The target is a histidine phosphatase family protein from Streptomyces, and the sequence shown may be one domain of it. Enzymes of this family use a histidine to carry phosphate during catalysis. The binder is a 76-residue minibinder.

Target sequence: MSVDVPRNIVLLRHAKADWPQVADHERPLAERGRQDAPAAGEWLAGHGFSPQLTLCSTATRTRETWKLVVHQLPHRPKTVYEDRLYDAPPGQIIEVINETPDEVTDLLVIGHNPGMQSVAELLVGTAEQEAQERISRGFPTAAVAVLRHTGSWKSVESGRTHLTEFWAPHE

Starting binder sequence: MDDFDEMDLEERIAFYKEYLKNYKKALKLIKKLGKKLKNQRLEFKFNGKSISISLNPYYVKRYYRQFTEEEKKLLQ

Predicted complex (target, then binder):
């Protein structure tokens, strides 16, 4: 608990994936996803979100999304490829978030649905009205939710965050 | 299943029924063997694709919730 300052949790669902004859974990991005991922990165940079740490699922589609997103950011953060995020239910995602060192103030989490949407729904206690309306329509591929939390990462739990922004490439 | 929200209604119904069938079989086996659900995966084939999902009751509820009240009548 070295610093009790506002912290951002940025949730990114990987961009649209293809399914050639490979296992789910190894599915690459589809062409649409390769176009959408840079747009998510541009949006993050344009809104001043520059993560200090990225937690990225080990799946190919999340790694490829991150490669395209990170190119758009002003600084390349430390990146951890975390297999506990692969197709994870929301409780497991929150456990991973809780392990974040408290000196981190801007965290990016890259994962999959329905976990990303469910984590957002669980963590959000209050929300900007426009962001709430957008996220209520779903959490499409390459979409981004920004949650604000004041307190330690260990204290992140149901209802403790404020949804400040929601963005999707085709809205 | 990551792509569930991108399936059409016919596909979602077929997937949910197959998922539930495999989920129930897996739970019965895990209970028989005395294992815990944590970190277990459910694996099955659907439309020629190999599905791998965390074995967790969360997914049963989440997939069901994505149907409208009218659509839920079709899951009977």
């Amino acid at each position: 608990m070295s610093v009790d300052v506002p912290r951002n949790i940025v949730l990114l669902r990987h961009a649209k994936a293809d399914w050639p004859q490979v296992a789910d974990h190894e599915r690459p991005l589809a062409e649409r996803g390769r176009q959408d991922a840079p747009a998510a990165g541009e949006w993050l940079a344009g809104h001043g979100f520059s993560p200090q740490l990225t937690l990225c699922s080990t799946a190919t589609r999340t790694r490829e999304t991150w490669k395209l997103v990170v190119h758009q950011l002003p600084h390349r953060p430390k990146t951890v490829y975390e297999d506990r995020l692969y197709d994870a239910p929301p409780g497991q995602i929150i456990e991973v978030i809780n392990e974040t060192p408290d000196e981190v103030t801007d965290l990016l989490v890259i994962g999959h649905n329905p976990g990303m949407q469910s984590v957002a729904e669980l963590l959000v206690g209050t929300a900007e009205q426009e962001a709430q309306e957008r996220i209520s329509r779903g959490f499409p591929t390459a979409a981004v939710a920004v949650l604000r939390h004041t307190g330690s990462w260990k204290s992140v739990e149901s209802g403790r965050t404020h949804l400040t922004e929601f963005w999707a490439p085709h809205e | 299943m990551d792509d569930f929200d991108e399936m059409d209604l016919e596909e979602r119904i077929a997937f949910y029924k197959e998922y539930l069938k495999n989920y129930k079989k897996a739970l019965k086996l895990i209970k028989k063997l005395g294992k815990k659900l944590k970190n277990q995966r459910l694996e099955f084939k659907f439309n020629g694709k190999s599905i791998s999902i965390s074995l967790n009751p969360y997914y049963v509820k989440r997939y069901y919730r994505q149907f409208t009240e009218e659509e839920k009548k079709l899951l009977q």

The starting binder met the target through three regions. Its N-terminal loop was rich in acids and faced a basic patch: binder D2 formed salt bridges with target R13 and R61, D3 with R27, D5 with R13, and E6 with K16. Its two strands ran past target W19 and D87, with R41 forming a salt bridge to D87. Its second helix brought Y58, Y59 and R62 to a proline-rich surface made of target P89, P90 and P114, while R62 and R65 also formed salt bridges with target E121.

All structures here are computer predictions, and every effect on binding was judged from those predictions, not measured. Each variant was compared with the parent sequence, meaning the best design up to that point.

### Variant 1: Y58M

Binder Y58, in the second helix, rested against target P90 and S118 and hydrogen-bonded to S118. The substitution replaced its aromatic ring with methionine's flexible, nonpolar chain.

Computed binding went down, so the parent sequence kept Y58. M58 held no lasting contact with the target. Losing both the ring and the polar group is a likely reason.

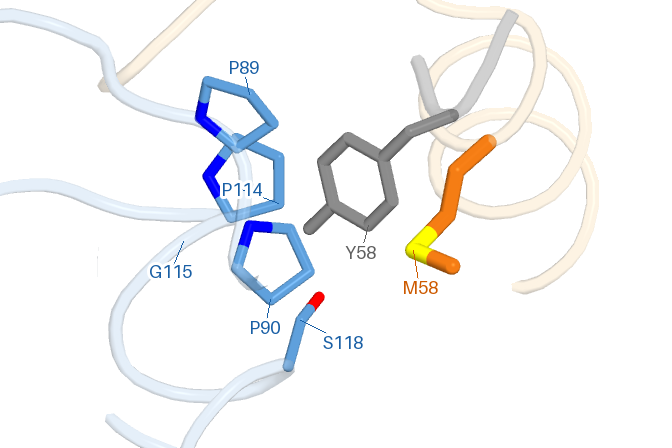
Close-up of Y58M, with the old side chain in gray, the new one in orange, and target residues including P90, P114 and S118 in blue. In every panel, a dashed line is a polar contact in that particular model; the text counts only contacts that most of the models share.

### Variant 2: E6D

Binder E6, in the N-terminal loop, formed a salt bridge with target K16. Aspartate carries the same negative charge on a shorter side chain.

The substitution is predicted to be harmless, with no real change in either direction, and the parent sequence kept E6. D6 still formed the salt bridge with K16, which probably explains the small effect.

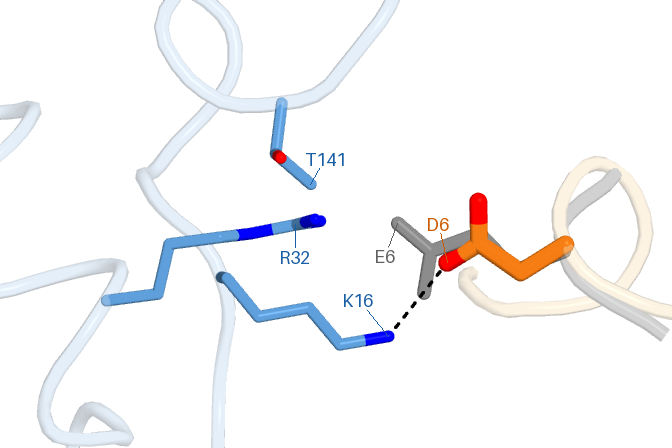
Close-up of E6D, with target residues K16, R32 and T141.

### Variant 3: R62L

Binder R62, in the second helix, lay against target P114 and Q117, hydrogen-bonded to Q117 and S118, and formed a salt bridge with E121. Leucine can make none of those polar contacts.

Even so, computed binding stayed about level, and R62 remained in the parent sequence. L62 sat against P114 and S118. Its nonpolar contact with the proline may have made up for the lost polar ones.

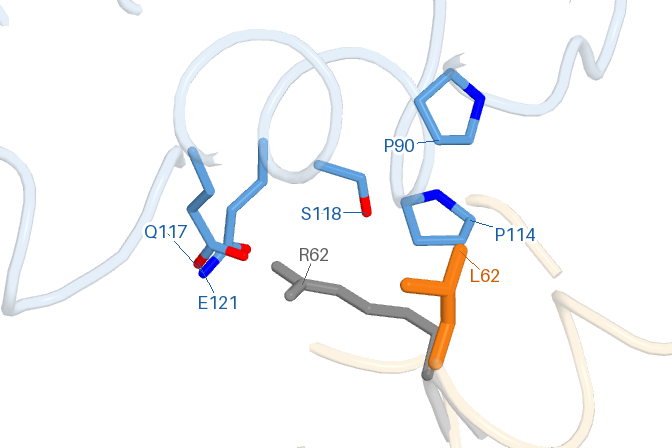
Close-up of R62L, with target residues P90, P114, Q117, S118 and E121.

### Variant 4: D2W

Binder D2 was the busiest residue in the loop. It formed salt bridges with target R13 and R61, hydrogen-bonded to H14, H112 and the backbone of N113, and touched H14 and H112 directly; its own backbone also hydrogen-bonded to R13. The substitution put a large, uncharged aromatic there.

It is predicted to impair binding severely, and the parent sequence was unchanged. The model could not place this variant with confidence, so no new contacts can be read. Loss of the negative charge facing two arginines is a plausible cause.

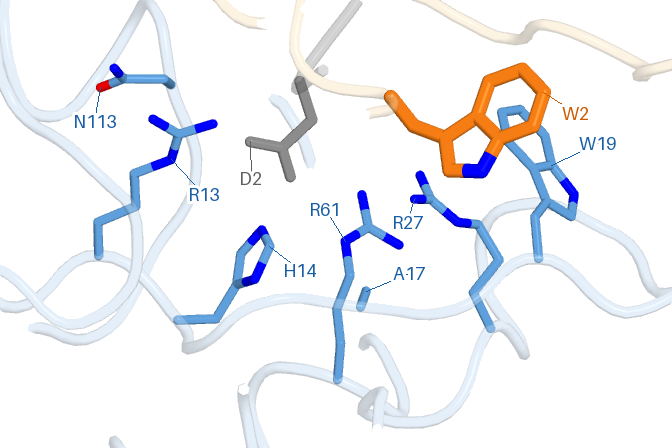
Close-up of D2W laid onto the parent's pose, with target residues including R13, H14, R61 and N113.

### Variant 5: S50N

Binder S50, in the second strand, made only slight contact with target W19 and D24. Asparagine is larger and has an amide that can hydrogen-bond.

Computed binding went up by a large margin, and N50 was carried forward in a new parent sequence. The N50 side chain hydrogen-bonded to the backbone of target V22. Nearby, the backbone of binder G48 gained a hydrogen bond to Q21, and S52 now touched D24. Y59 shifted its contact from P89 to D87. The longer, polar side chain probably helped by reaching a partner that serine had not.

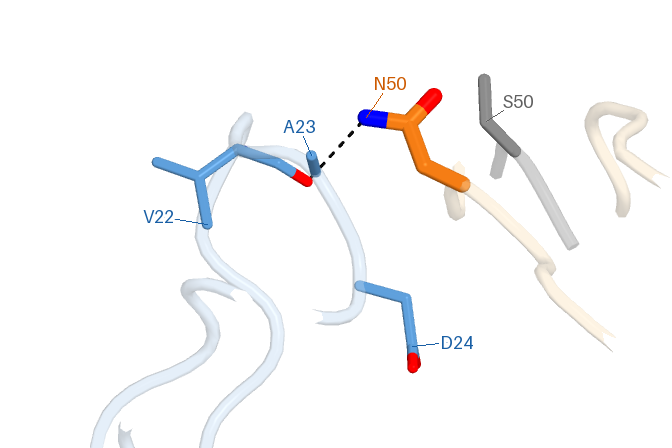
Close-up of S50N, with target residues V22, A23 and D24.

### Variant 6: S52D and Y58M

Two substitutions came together. Binder S52, in the second strand, sat against target D24. Y58 now lay against P89, P90 and P114 and hydrogen-bonded to S118. The pair placed an acid near D24 and brought methionine back at position 58.

The combination is predicted to be very harmful, and neither change was kept. No reliable placement emerged, so there are no new contacts to describe. Repulsion between D52 and D24 may have contributed, as may the loss of the tyrosine, but this variant cannot separate the two.

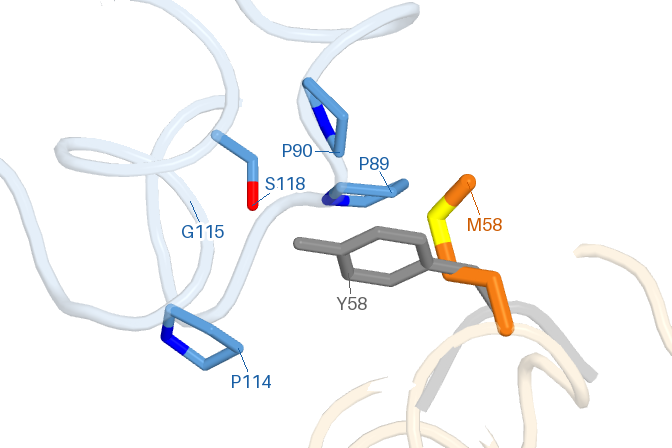
Close-up of the Y58M substitution in this variant, with target residues including P89, P90, P114 and S118.

### Variant 7: V60P

Binder V60, in the second helix, had no lasting contact with the target. Proline fits poorly inside a helix.

Computed binding went down sharply, and V60 stayed in the parent sequence. The prediction gave no trustworthy pose. Since V60 was not a contact residue, the likely harm was to the helix that carries its neighbors.

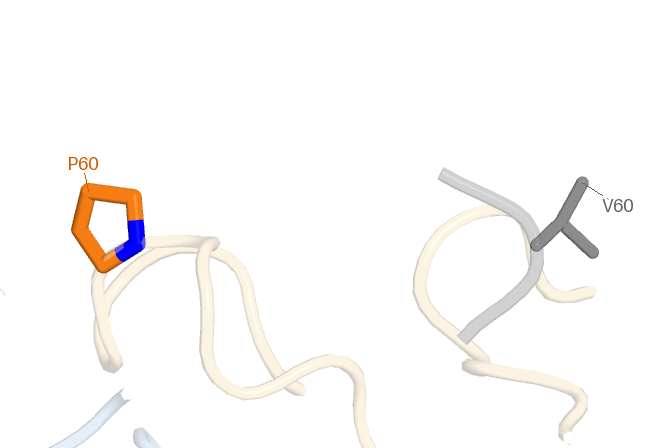
Close-up of V60P laid onto the parent's pose, where no target residue is close enough to be drawn.

### Variant 8: R65K

Binder R65, farther along the same helix, formed a salt bridge with target E121. Lysine keeps the positive charge.

The substitution is nevertheless expected to reduce affinity greatly, and the parent sequence kept R65. The model was not confident where the variant sat. The charge was conserved, and the contacts do not explain so large a loss.

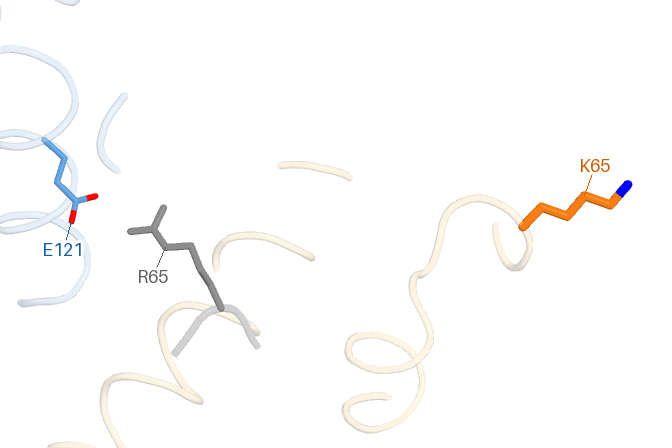
Close-up of R65K laid onto the parent's pose, with target residue E121.

### Variant 9: D3I

Binder D3, in the N-terminal loop, touched target W19 and formed a salt bridge with R27. Isoleucine is nonpolar and uncharged.

This variant is predicted to bind far less well, so D3 was retained. Its position on the target was too uncertain to interpret. Losing the charge that had faced R27 is a reasonable suspect.

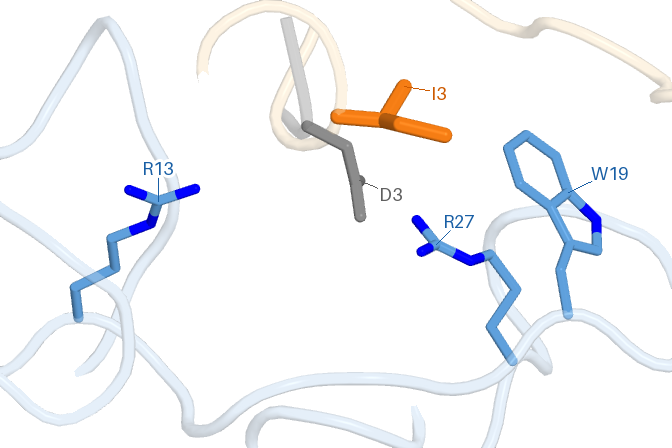
Close-up of D3I, with target residues R13, W19 and R27.

### Variant 10: D2Q

Binder D2 still had its salt bridges with target R13 and R61 and its hydrogen bonds around H14, H112 and N113. Glutamine can hydrogen-bond but carries no charge.

Computed binding again fell by a large margin, leaving the parent sequence as it was. As with D2W, no dependable pose resulted. Both substitutions removed the negative charge, which suggests that polarity alone is not enough here.

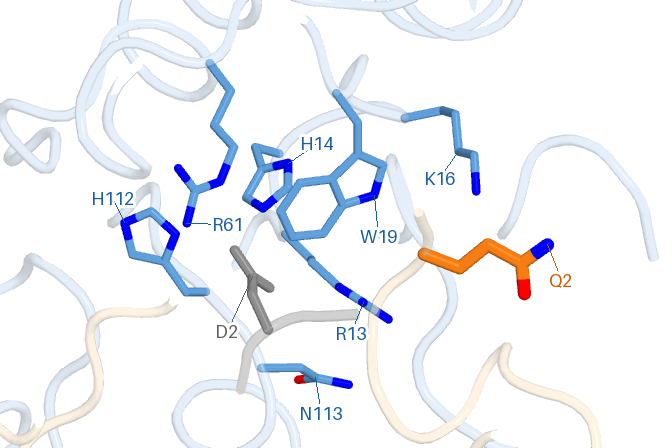
Close-up of D2Q laid onto the parent's pose, with target residues including R13, H14, R61, H112 and N113.

### Variant 11: I53Y

Binder I53, in the second strand, came only marginally near target D87. Tyrosine is bulkier and adds a polar group.

The substitution is predicted to be strongly harmful, and I53 stayed. Y53 did gain contact with D87, but other contacts disappeared: R41 with Y86, the G48 backbone with Q21, and S52 with D24. The added bulk may have disturbed these neighbors.

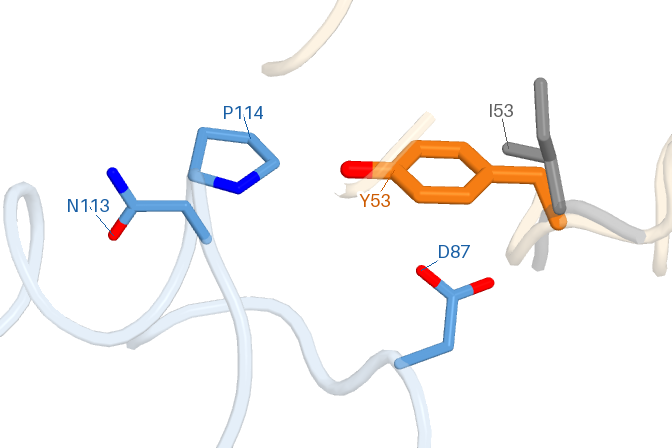
Close-up of I53Y, with target residues D87, N113 and P114.

### Variant 12: Y59W

Binder Y59, in the second helix, hydrogen-bonded to the backbone of target D87 and lay against D87 and P114. Tryptophan is a larger aromatic.

It is predicted to impair binding, and the parent sequence kept Y59. W59 spread over A88, P89, P90 and P114. Meanwhile D3 lost its contact with W19, and the hydrogen bonds from the G48 backbone to Q21 and from N50 to the backbone of V22 were gone. The extra size may have cost more elsewhere than it gained locally.

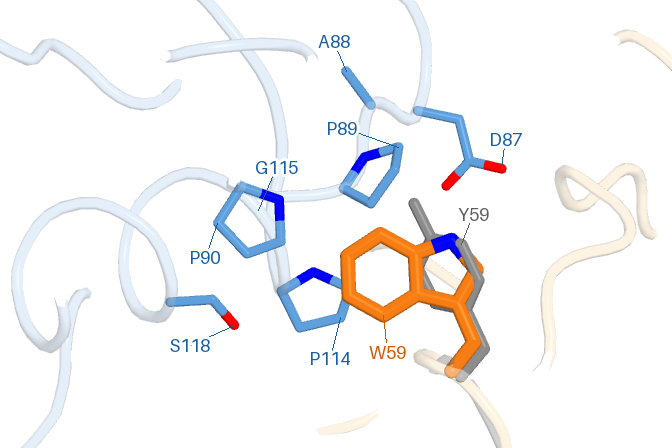
Close-up of Y59W, with target residues including D87, A88, P89, P90 and P114.

### Variant 13: Y58W

Binder Y58 touched target P89, P90 and P114 and hydrogen-bonded to S118. This substitution kept an aromatic side chain but made it larger.

Computed binding went up, and W58 joined N50 in the new parent sequence. W58 covered P89, P90, P114 and S118, and R41 gained contact with D87, although R62 lost its salt bridge with E121. A broad aromatic surface probably suits these prolines.

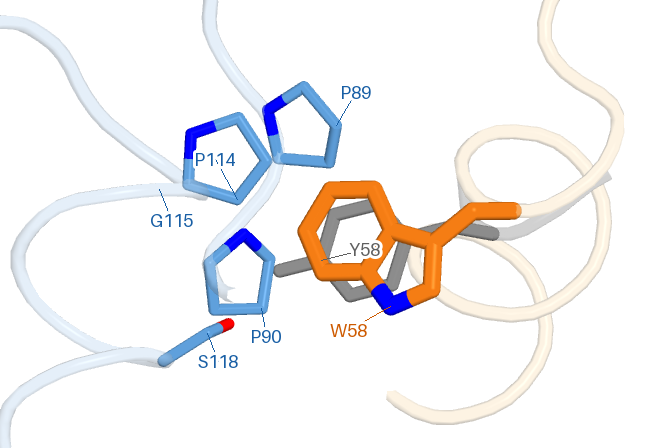
Close-up of Y58W, with target residues P89, P90, P114, G115 and S118.

### Variant 14: E6S and K49Q

Two substitutions were combined. Binder E6 formed its salt bridge with target K16, and K49, in the second strand, lay against W19. Both new residues are polar but uncharged.

The pair is expected to reduce affinity, and neither was adopted. S6 made no steady contact, while Q49 still touched W19; R41 also lost its contact with D87. The missing charge opposite K16 is the likelier problem, but the two effects were not separated.

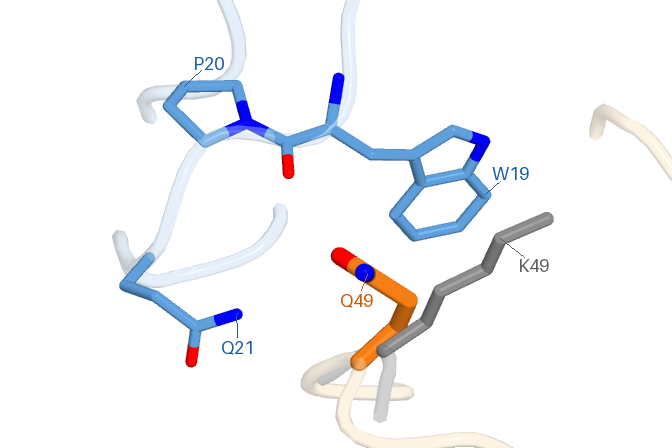
Close-up of the K49Q substitution in this variant, with target residues W19, P20 and Q21.

### Variant 15: D2E and K45R

Here binder D2, with its salt bridges to target R13 and R61, became glutamate, and K45, in the first strand, which hydrogen-bonded to Q21, became arginine. Both substitutions kept the charge and lengthened the side chain.

Computed binding dropped steeply, and the parent sequence kept D2 and K45. The predicted pose was not reliable. Lost charge cannot be the reason this time; the added length may matter, at either position or both.

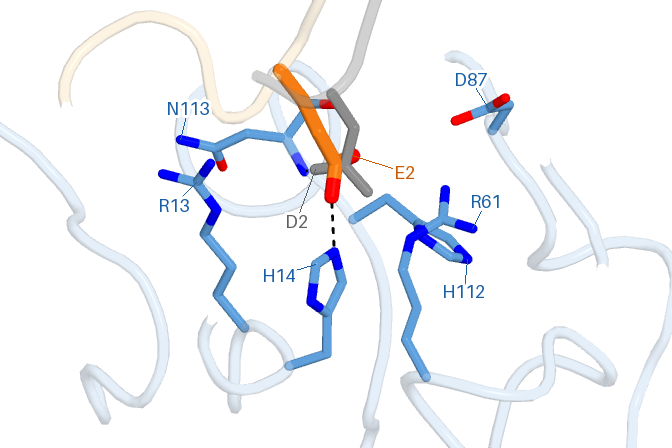
Close-up of the D2E substitution in this variant, with target residues including R13, H14, R61, H112 and N113.

### Variant 16: S54P and Y59F

Binder S54, in the second strand, hydrogen-bonded through its backbone to target D87. Y59 hydrogen-bonded to D87 and to that residue's backbone, and lay against D87, P89 and P114. Together the substitutions brought in proline at 54 and removed tyrosine's hydroxyl at 59.

The pair is predicted to improve binding, and both P54 and F59 were carried forward. P54 rested on D87, and F59 on P89 and P114. On the debit side, R41 lost its contact with D87, and D2 ended up near D87, which has the same charge. Nonpolar contact with the prolines may have outweighed the lost hydrogen bonds, but neither substitution can take the credit alone.

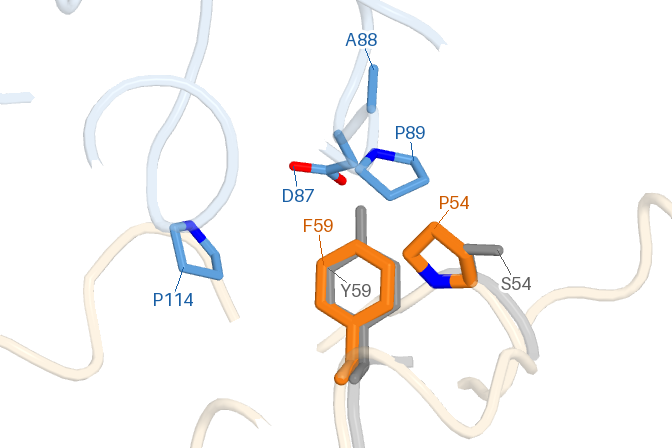
Close-up of Y59F and S54P, with target residues D87, A88, P89 and P114.

### Variant 17: F59H

Binder F59 lay against target P89 and P114. Histidine is also aromatic, but smaller and more polar.

Computed binding was essentially unchanged, and F59 was kept. H59 hydrogen-bonded to the backbone of D87 and still touched P89, but its contact with P114 was gone, as was the K45 hydrogen bond to Q21. The new polar contact may have balanced these losses.

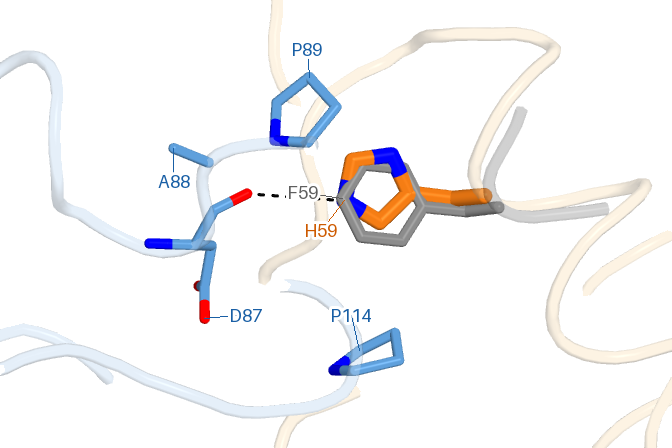
Close-up of F59H, with target residues D87, A88, P89 and P114.

### The best design

The overall best was variant 16, which carried S50N, Y58W, S54P and Y59F. It is predicted to bind far better than the starting design, with a confidently modelled interface.

Final binder sequence: MDDFDEMDLEERIAFYKEYLKNYKKALKLIKKLGKKLKNQRLEFKFNGKNISIPLNPWFVKRYYRQFTEEEKKLLQ

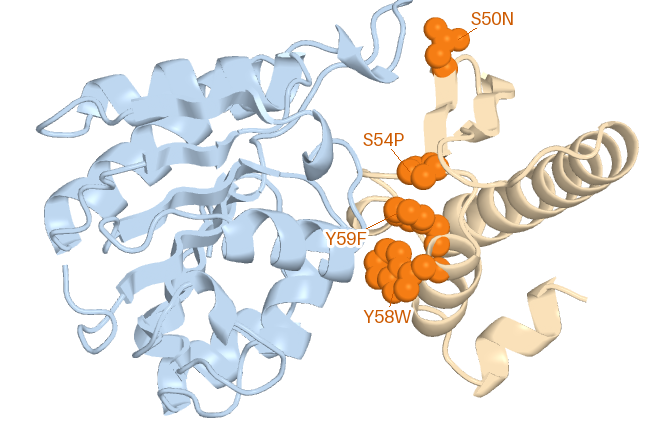
The whole final complex, with the target in pale blue, the binder in pale orange, and the side chains that differ from the start as orange spheres.

### What this target wants from a binder

The predictions favor an acidic N-terminal loop facing target R13, K16, R27 and R61. Position 2 looks the strictest: tryptophan and glutamine both failed there, and so did glutamate, though only alongside K45R. Aspartate is also favored at position 3. At position 6, either acid served equally well, while serine came with a loss that K49Q may have shared.

Against target P89, P90 and P114, the predictions favor aromatic side chains from the second helix. At position 58, tryptophan did better than tyrosine, and methionine did worse. Position 59 seems to need a moderate size: phenylalanine and histidine were about equal, whereas tryptophan was harmful in place of tyrosine. Phenylalanine's advantage over tyrosine was seen only together with S54P.

In the second strand, asparagine at position 50 is favored for its hydrogen bond to the backbone of V22. Position 62 is more forgiving, since leucine matched arginine.

The predictions advise against uncharged residues at positions 2 and 3, proline at position 60 within the helix, and tyrosine at position 53. An acid near target D24 is suspect but was never tested alone. Arginine at position 65 is best left in place, even though the contacts do not show why.